# Fitting a helical minibinder to a GRAM domain-containing protein

The surface this binder covers on its target, a GRAM domain-containing protein, combines aromatic and aliphatic side chains from an N-terminal helix, several strands and a phenylalanine-rich stretch, bordered by more polar loops. The 89-residue binder lays its first helix across this surface, with three more helices alongside.

Target sequence: MKRLPKKDVEQFWKKKEEDIGEKIEGRNMAEFIGGYQNFSGPILGILFYTESAFYFQTFPRQKALFSFMRAEQPEREENRLNFRILWSDVEKIDIPPRKYPFLALLSPPDYRIFIDYQSNRQKMTLALTMHCQEDRSRLIDFYKDRKIKKEW

Starting binder: MKKRDEDDEDDEDEERELRIYAYLYIDQLFKLYIEAKRNGHSEDTKRRIRRFAGTVGITSKELDRLLKLFDEALKGKIDFDEVFERFLR

The two are predicted to dock like this:
């Protein structure tokens, strides 16, 4: 008898919180574009964040994630990219500038987000696409609220 | 024998993990679909949903079936867990 996926998903996130030792304050899909080590996107994954850090974790098998539905034996993909960036290492978060109001109504939004951070005494810029605007806004609000309270 | 038991457990864990990620992915597509229904950039959002489906290997026919299930869920006829189970059937 198969377990309900919702219970497995709840346990998955609970286990992540236990492993991290912090509550996960938000989570959503994102595309990694660049700005971490020498990796180059697009790589689809889950971004999640805690009070101390944000994390990116790729979906396993990327292009073959749903191949089990077709009784096919897909080639294994090795597109794993998992990382953590401490909020204390983040210098700023930017989004593309807004277009003029009437032009913005005629063109799709720009879903990019840019995160400037320090890594091994180097300035880096992480580039992601967050395709759900509500999720991007929630992340930015979380960062701003914490920056104000912590006077980062 | 012990090694066989470990191999079977690893396969079951891998399949369970893969289904978890599939569930998370479909949930994210549903979020985008809801956004498309609420916001003015419906054609752009539909294009993005098609690209995301293709990125993880969902075919065009499978996506059409998934979107119909999303519609049923928005009408309150089924819940999201039923969307997921029917889609994988």
């Amino acid at each position: 008898m198969k377990r309900l996926p919702k219970k497995d998903v709840e346990q998955f996130w609970k286990k992540k919180e236990e492993d991290i030792g912090e509550k996960i304050e938000g989570r959503n899909m994102a595309e990694f574009i660049g700005g971490y080590q020498n990796f180059s996107g697009p790589i689809l994954g889950i971004l999640f964040y805690t009070e101390s850090a944000f994390y990116f974790q790729t979906f396993p098998r990327q292009k073959a994630l749903f191949s089990f539905m077709r009784a096919e034996q897909p080639e294994r993909e090795e597109n794993r990219l998992n990382f953590r960036i401490l909020w204390s290492d983040v210098e700023k978060i930017d989004i593309p500038p807004r277009k003029y109001p009437f032009l913005a109504l005629l063109s799709p939004p720009d879903y990019r987000i840019f995160i400037d951070y320090q890594s091994n005494r180097q300035k880096m810029t992480l580039a992601l696409t967050m395709h759900c605007q509500e999720d991007r806004s929630r992340l930015i609000d979380f960062y701003k609220d914490r920056k104000i309270k912590k006077e980062w | 024998m012990k090694k066989r038991d470990e191999d079977d457990e690893d396969d079951e864990d891998e399949e369970r993990e893969l289904r978890i990620y599939a569930y998370l992915y479909i949930d994210q597509l549903f979020k985008l679909y809801i956004e498309a229904k609420r916001n003015g950039h419906s054609e752009d959002t539909k294009r993005r949903i098609r690209r995301f489906a293709g990125t993880v290997g969902i075919t065009s026919k499978e996506l059409d079936r998934l979107l119909k299930l999303f519609d049923e869920a928005l009408k309150g006829k089924i819940d999201f867990d039923e969307v997921f189970e029917r889609f994988l059937r």

Both the complexes and the effects on binding described here are computed, not measured. Each step makes substitutions in the working design, the best binder so far, and is compared with it.

## 1. Leu18 to Gln and Leu32 to Ile

Computed binding goes up, and this becomes the working design. In helix 1, Leu18 lay against the target's Pro60, Arg61 and Phe68. Gln keeps Phe68 and hydrogen-bonds to the backbone of Ala64 and Leu65, which plausibly suits a loop with available polar groups. Further along, Ile32 keeps the target's His131 but loses Cys132. Neither substitution can be credited alone.

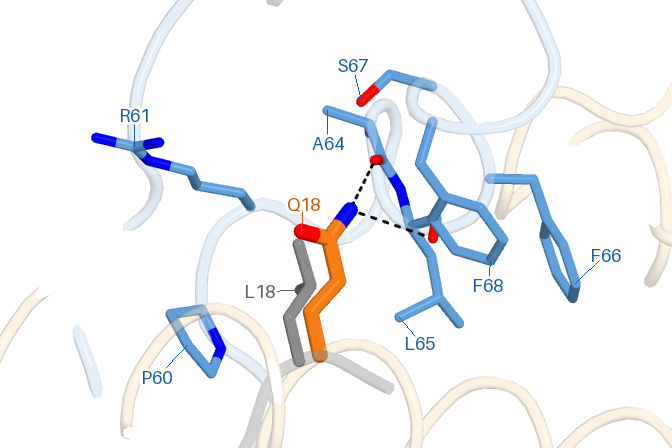
Leu18 to Gln beside target Pro60, Ala64, Leu65 and Phe68, with the old side chain gray, the new one orange and target residues blue. Throughout, dashed lines are the polar contacts of just the one model drawn; only those that persist from model to model count as bonds in the text.

## 2. Arg16 to Ile and Arg19 to Asp

Predicted binding is essentially unchanged, so the working design stays. Both sites are in helix 1. Ile16 meets the target's Asp8 as Arg did, while the short Asp19 gives up Leu4 and Phe68 and only grazes Lys2 and Pro5. Neither arginine appears essential.

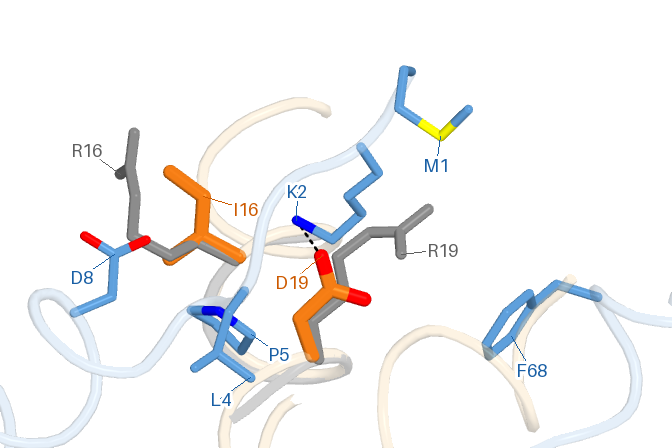
Arg16 to Ile and Arg19 to Asp near target Leu4, Asp8 and Phe68.

## 3. Ile20 to Leu and Ile32 to Met

The prediction is level, and neither is kept. Leu20 retains Val9 and Phe12 on the target's N-terminal helix but loses Asp8, and Met32 reaches Cys132 as well as His131. Both positions seem to tolerate some reshaping of a hydrophobic side chain.

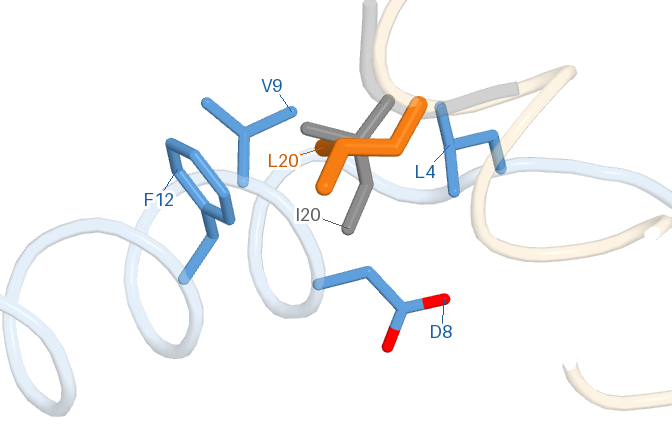
Ile20 to Leu against target Asp8, Val9 and Phe12.

## 4. Gln18 to Glu and Arg65 to Pro

This pair is predicted to impair binding and is dropped. Glu18 loses the hydrogen bonds to the target's Ala64 and Leu65 backbone, perhaps because a carboxylate cannot donate them as an amide can. The binder's Arg65 only brushed target Met69, but proline there could also disturb helix 3.

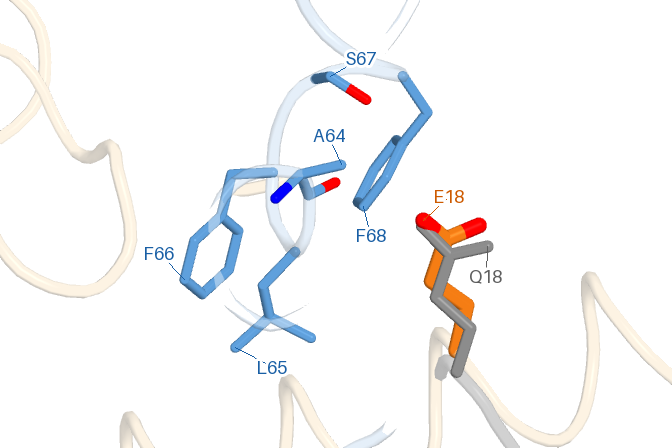
Gln18 to Glu beside target Ala64, Leu65 and Phe68.

## 5. Ile32 to Gln and Glu35 to Asp

The variant comes out behind in the prediction and is set aside. Gln32 still touches the target's His131. Glu35, late in helix 1, lay against Cys132 and Gln133 and hydrogen-bonded to the backbone of Gln133 and Glu134. The shorter Asp makes no lasting contact in this model, although the added polarity at 32 may also contribute.

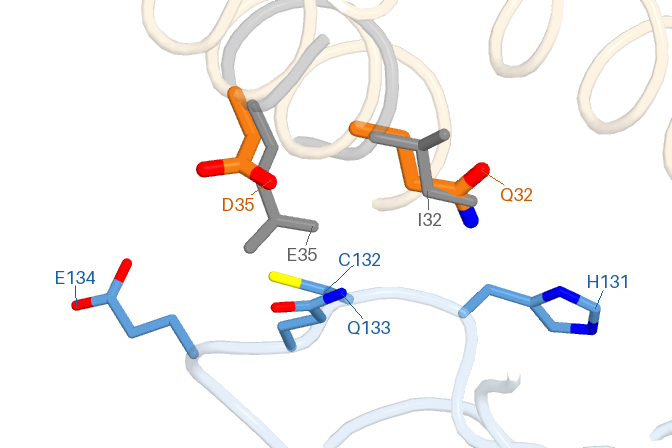
Ile32 to Gln and Glu35 to Asp along target His131 to Glu134.

## 6. Asp44 to Glu and Phe84 to Val

Computed binding holds steady, and the working design stands. In helix 2, Glu44 shifts from the target's Pro108 to Pro109 while preserving the hydrogen bond to Tyr111. In helix 4, Val84 loses the contact Phe made with target Leu4, which suggests that contact is dispensable.

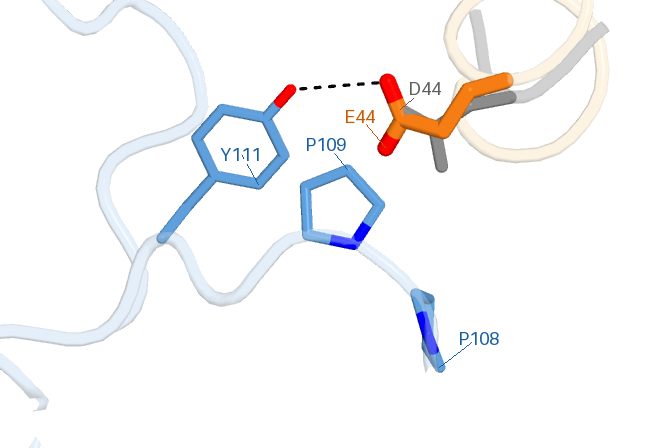
Asp44 to Glu near target Pro108, Pro109 and Tyr111.

## 7. Glu17 to Lys and Phe52 to Gln

There is no clear predicted difference, and neither is adopted. Position 17 stays clear of the target with either charge. In helix 2, Phe52 rested on the target's Leu44 and His131, whereas Gln meets Glu31 and hydrogen-bonds to His131. The binder's Arg51 loses its salt bridge to that glutamate, so gains and losses may cancel.

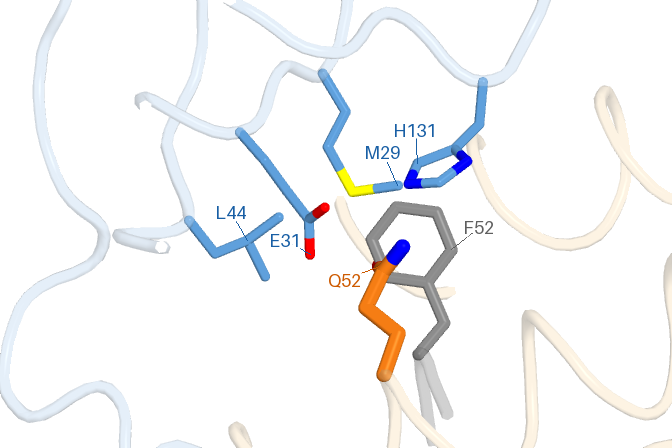
Phe52 to Gln among target Glu31, Leu44 and His131.

## 8. Lys31 to Ala and Glu62 to Lys

Computed binding goes down, and both are discarded. Ala31 in helix 1 removes a salt bridge to the target's Asp135, along with a possible repulsion from Arg138. Lys62 in helix 3 replaces the salt bridge to target Arg70 with a positive charge that hardly engages it. Either loss could matter, as could the binder's Ala22 and Ile26 parting from target Phe66.

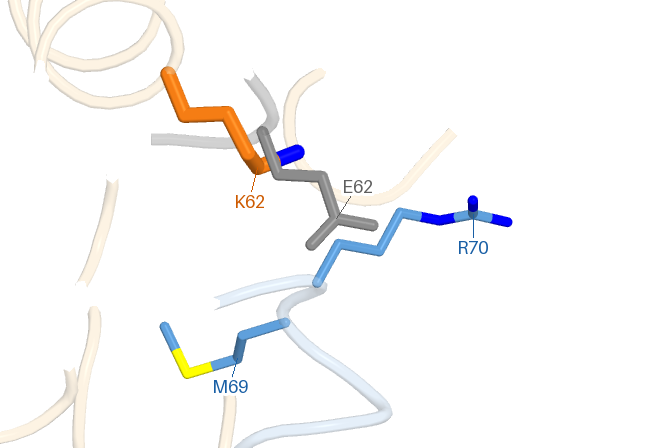
Glu62 to Lys beside target Met69 and Arg70.

## 9. Arg16 to Met and Ile58 to Arg

By the predicted score this pair is inferior, and it is not kept. Met16 still meets the target's Asp8, and Arg58, in the loop after helix 2, still meets Phe66. The contacts explain little, though a charge may sit poorly against that aromatic ring.

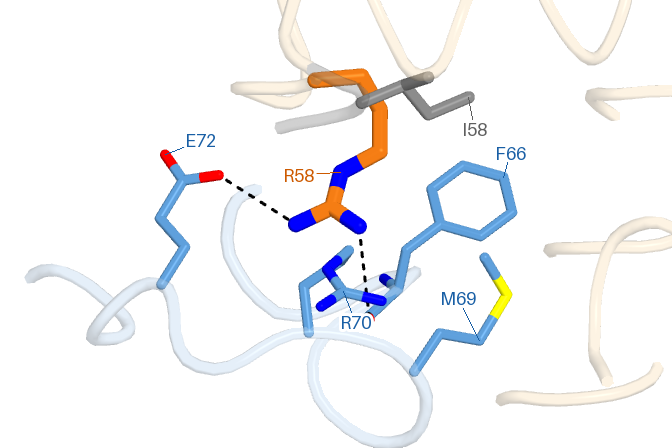
Ile58 to Arg near target Phe66, Met69 and Arg70.

## 10. Arg48 to Lys and Phe87 to Trp

Predicted binding falls, leaving the working design in place. In helix 2, Lys48 preserves the hydrogen bond to the target's Tyr111 but loses the one to the His131 backbone. Trp87 in helix 4 touches target Phe66 and Met69 just as Phe did. The missing bond is a plausible cause, but the larger ring cannot be excluded.

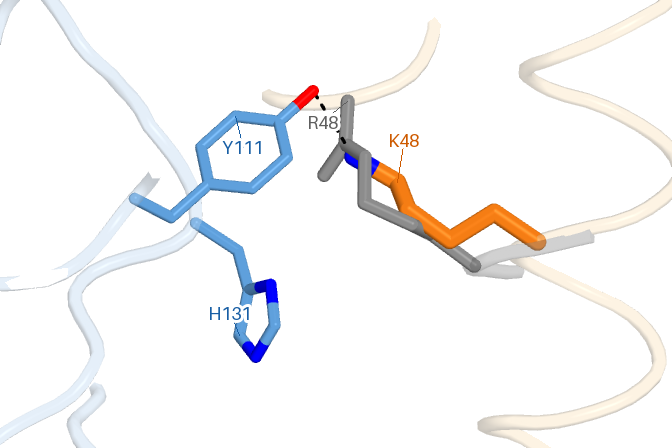
Arg48 to Lys beside target Tyr111 and His131.

## 11. Glu35 to Asp and Asp44 to Tyr

These substitutions come out behind in the prediction and are dropped. Asp35 touches the target's Cys132 but loses the backbone hydrogen bonds while staying near the negative Glu134. Tyr44 lies against target Pro108 and Pro109 without bonding to Tyr111. The added ring contact apparently does not repay the lost polar ones.

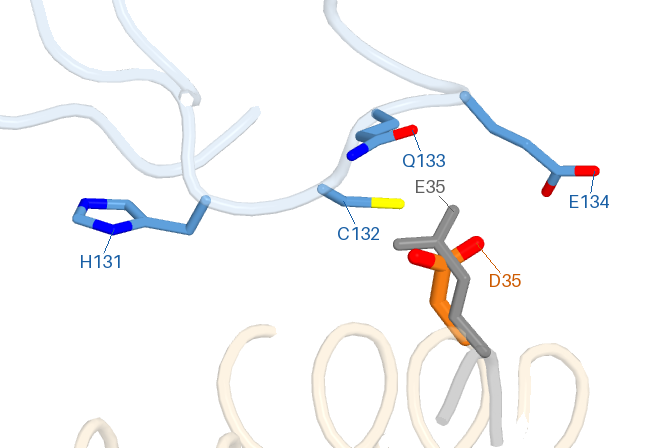
Glu35 to Asp along target Cys132, Gln133 and Glu134.

## 12. Leu24 to Ile and Tyr25 to Ala

The pair is predicted to improve binding and enters the working design. Midway along helix 1, Leu24 touched only the target's Trp13, while Ile also reaches Phe12, Met29 and Phe59. Tyr25 spread across target Met29, Leu44, Leu65 and Phe66, whereas Ala meets just Phe59. Removing the ring may let the helix settle more snugly into this hydrophobic patch, though the two effects cannot be separated.

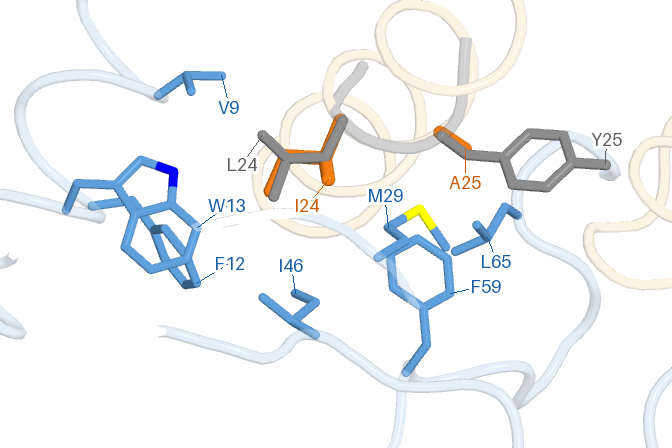
Leu24 to Ile and Tyr25 to Ala among target Phe12, Trp13, Met29 and Phe59.

## 13. Glu35 to Leu and Asp81 to Glu

Computed binding drops, so neither is carried forward. Glu35 now hydrogen-bonds to the target's Tyr111 and the Gln133 backbone. Leu touches Cys132 and Glu134 but can form neither bond, a likely cost. In helix 4, Glu81 also loosens the contact Asp had with target Lys6.

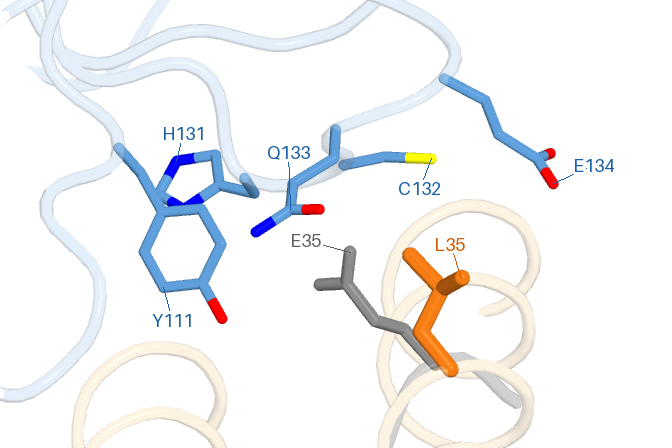
Glu35 to Leu near target Tyr111, Cys132, Gln133 and Glu134.

## 14. Ala22 to Gln and Leu88 to Met

The prediction hardly moves, and the working design stays. Gln22 in helix 1 keeps the target's Phe66 and adds a hydrogen bond to the Leu65 backbone. Met88 in helix 4 also keeps Phe66 but releases Phe68 and Met69, possibly offsetting that gain.

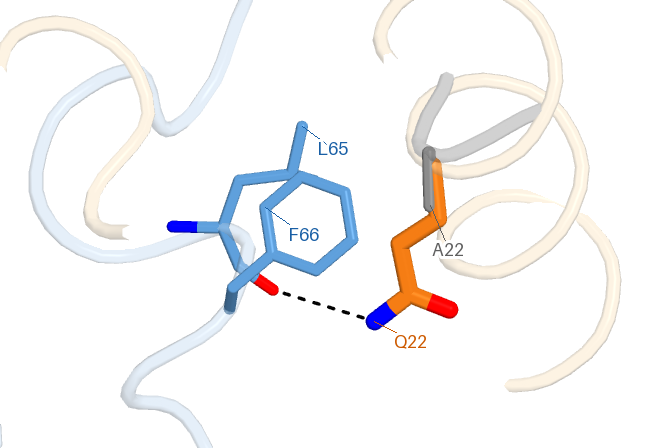
Ala22 to Gln beside target Leu65 and Phe66.

## 15. Tyr23 to Ile and Ile58 to Trp

Predicted binding is about equal, and neither is retained. Ile23 in helix 1 holds the target's Pro5 and Val9 but loses Lys6. Trp58 leaves target Phe66 and only skims Gln62. That contact therefore seems dispensable, and the result in step 9 may reflect charge more than the loss of Ile.

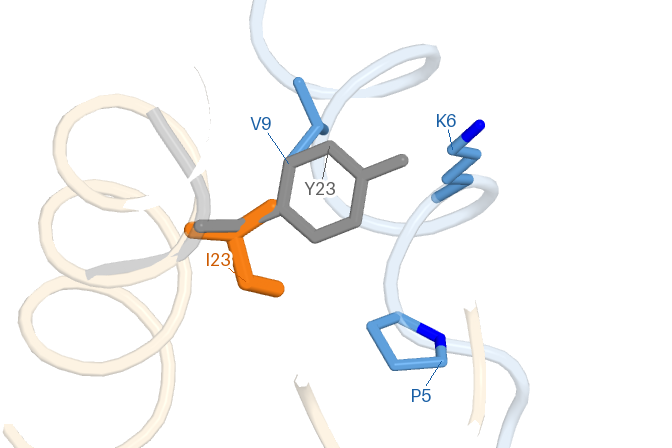
Tyr23 to Ile against target Pro5, Lys6 and Val9.

## 16. Tyr23 to Trp and Glu35 to Asp

This variant ties in the prediction and is not adopted. Trp23 covers the target's Pro5, Lys6 and Val9 as Tyr did. Asp35 preserves the hydrogen bonds to target Tyr111 and the Gln133 backbone. Set against steps 5 and 11, this suggests that making the bonds matters more than side-chain length itself.

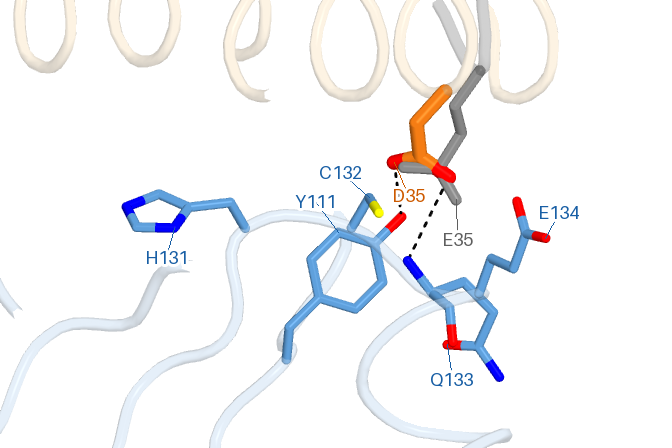
Glu35 to Asp near target Tyr111, Cys132 and Gln133.

## 17. Ile32 to Leu and Arg48 to His

Computed binding is much the same, and the working design stands. Leu32 regains the target's Cys132. His48 trades Pro109 for Tyr111 and His131 and, unlike Lys in step 10, keeps the hydrogen bond to the His131 backbone. The tolerated return of Leu hints that Gln18 mattered more in step 1.

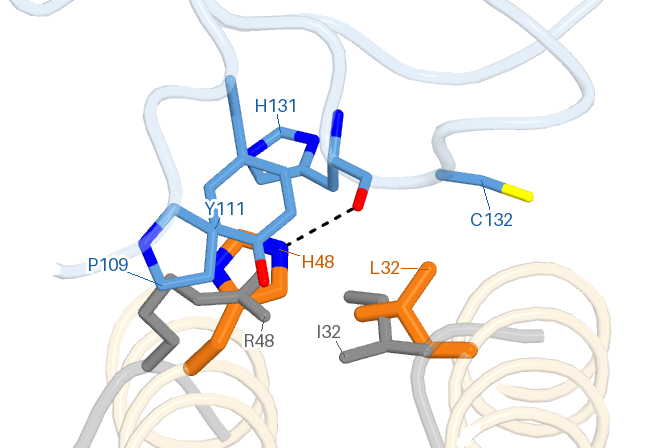
Ile32 to Leu and Arg48 to His near target Pro109, Tyr111, His131 and Cys132.

## The final design

The best design is that of step 12, carrying Leu18 to Gln, Leu24 to Ile, Tyr25 to Ala and Leu32 to Ile. Its predicted binding is far better than the starting binder's, and its interface is modelled with confidence.

Final binder: MKKRDEDDEDDEDEEREQRIYAYIAIDQLFKIYIEAKRNGHSEDTKRRIRRFAGTVGITSKELDRLLKLFDEALKGKIDFDEVFERFLR

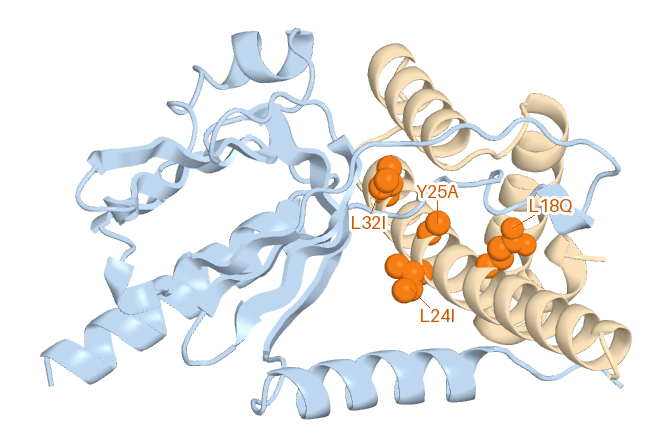
The final complex, with the target pale blue, the binder pale orange and side chains that differ from the start as orange spheres.

## What this target wants

The predictions favor a closely fitted hydrophobic face on helix 1. The binder's Ile20, Tyr21 and Ile24 gather around the target's Phe12, and the never-varied Tyr21 also hydrogen-bonds to Gln57. Ile24 paired with a small Ala25 is preferred to Leu with Tyr. Positions 23 and 32 accept several hydrophobic shapes, while the binder's Ala22, Ile26, Val56, Phe87 and Leu88 surround target Phe66.

At the edges, the models favor Gln at binder position 18, although its backbone bonds are not evident in the final model. They also favor an acid at 35 that reaches the target's Tyr111 and Gln133 backbone, Asp or Glu at 44, Arg or His at 48 to bond with the His131 backbone, and Glu62 opposite target Arg70.

They argue against an acid at 18, a hydrophobe at 35, Tyr at 44, positive charge at 58 or 62, and proline in helix 3. Each of these was tried alongside another substitution, so each warning remains an inference.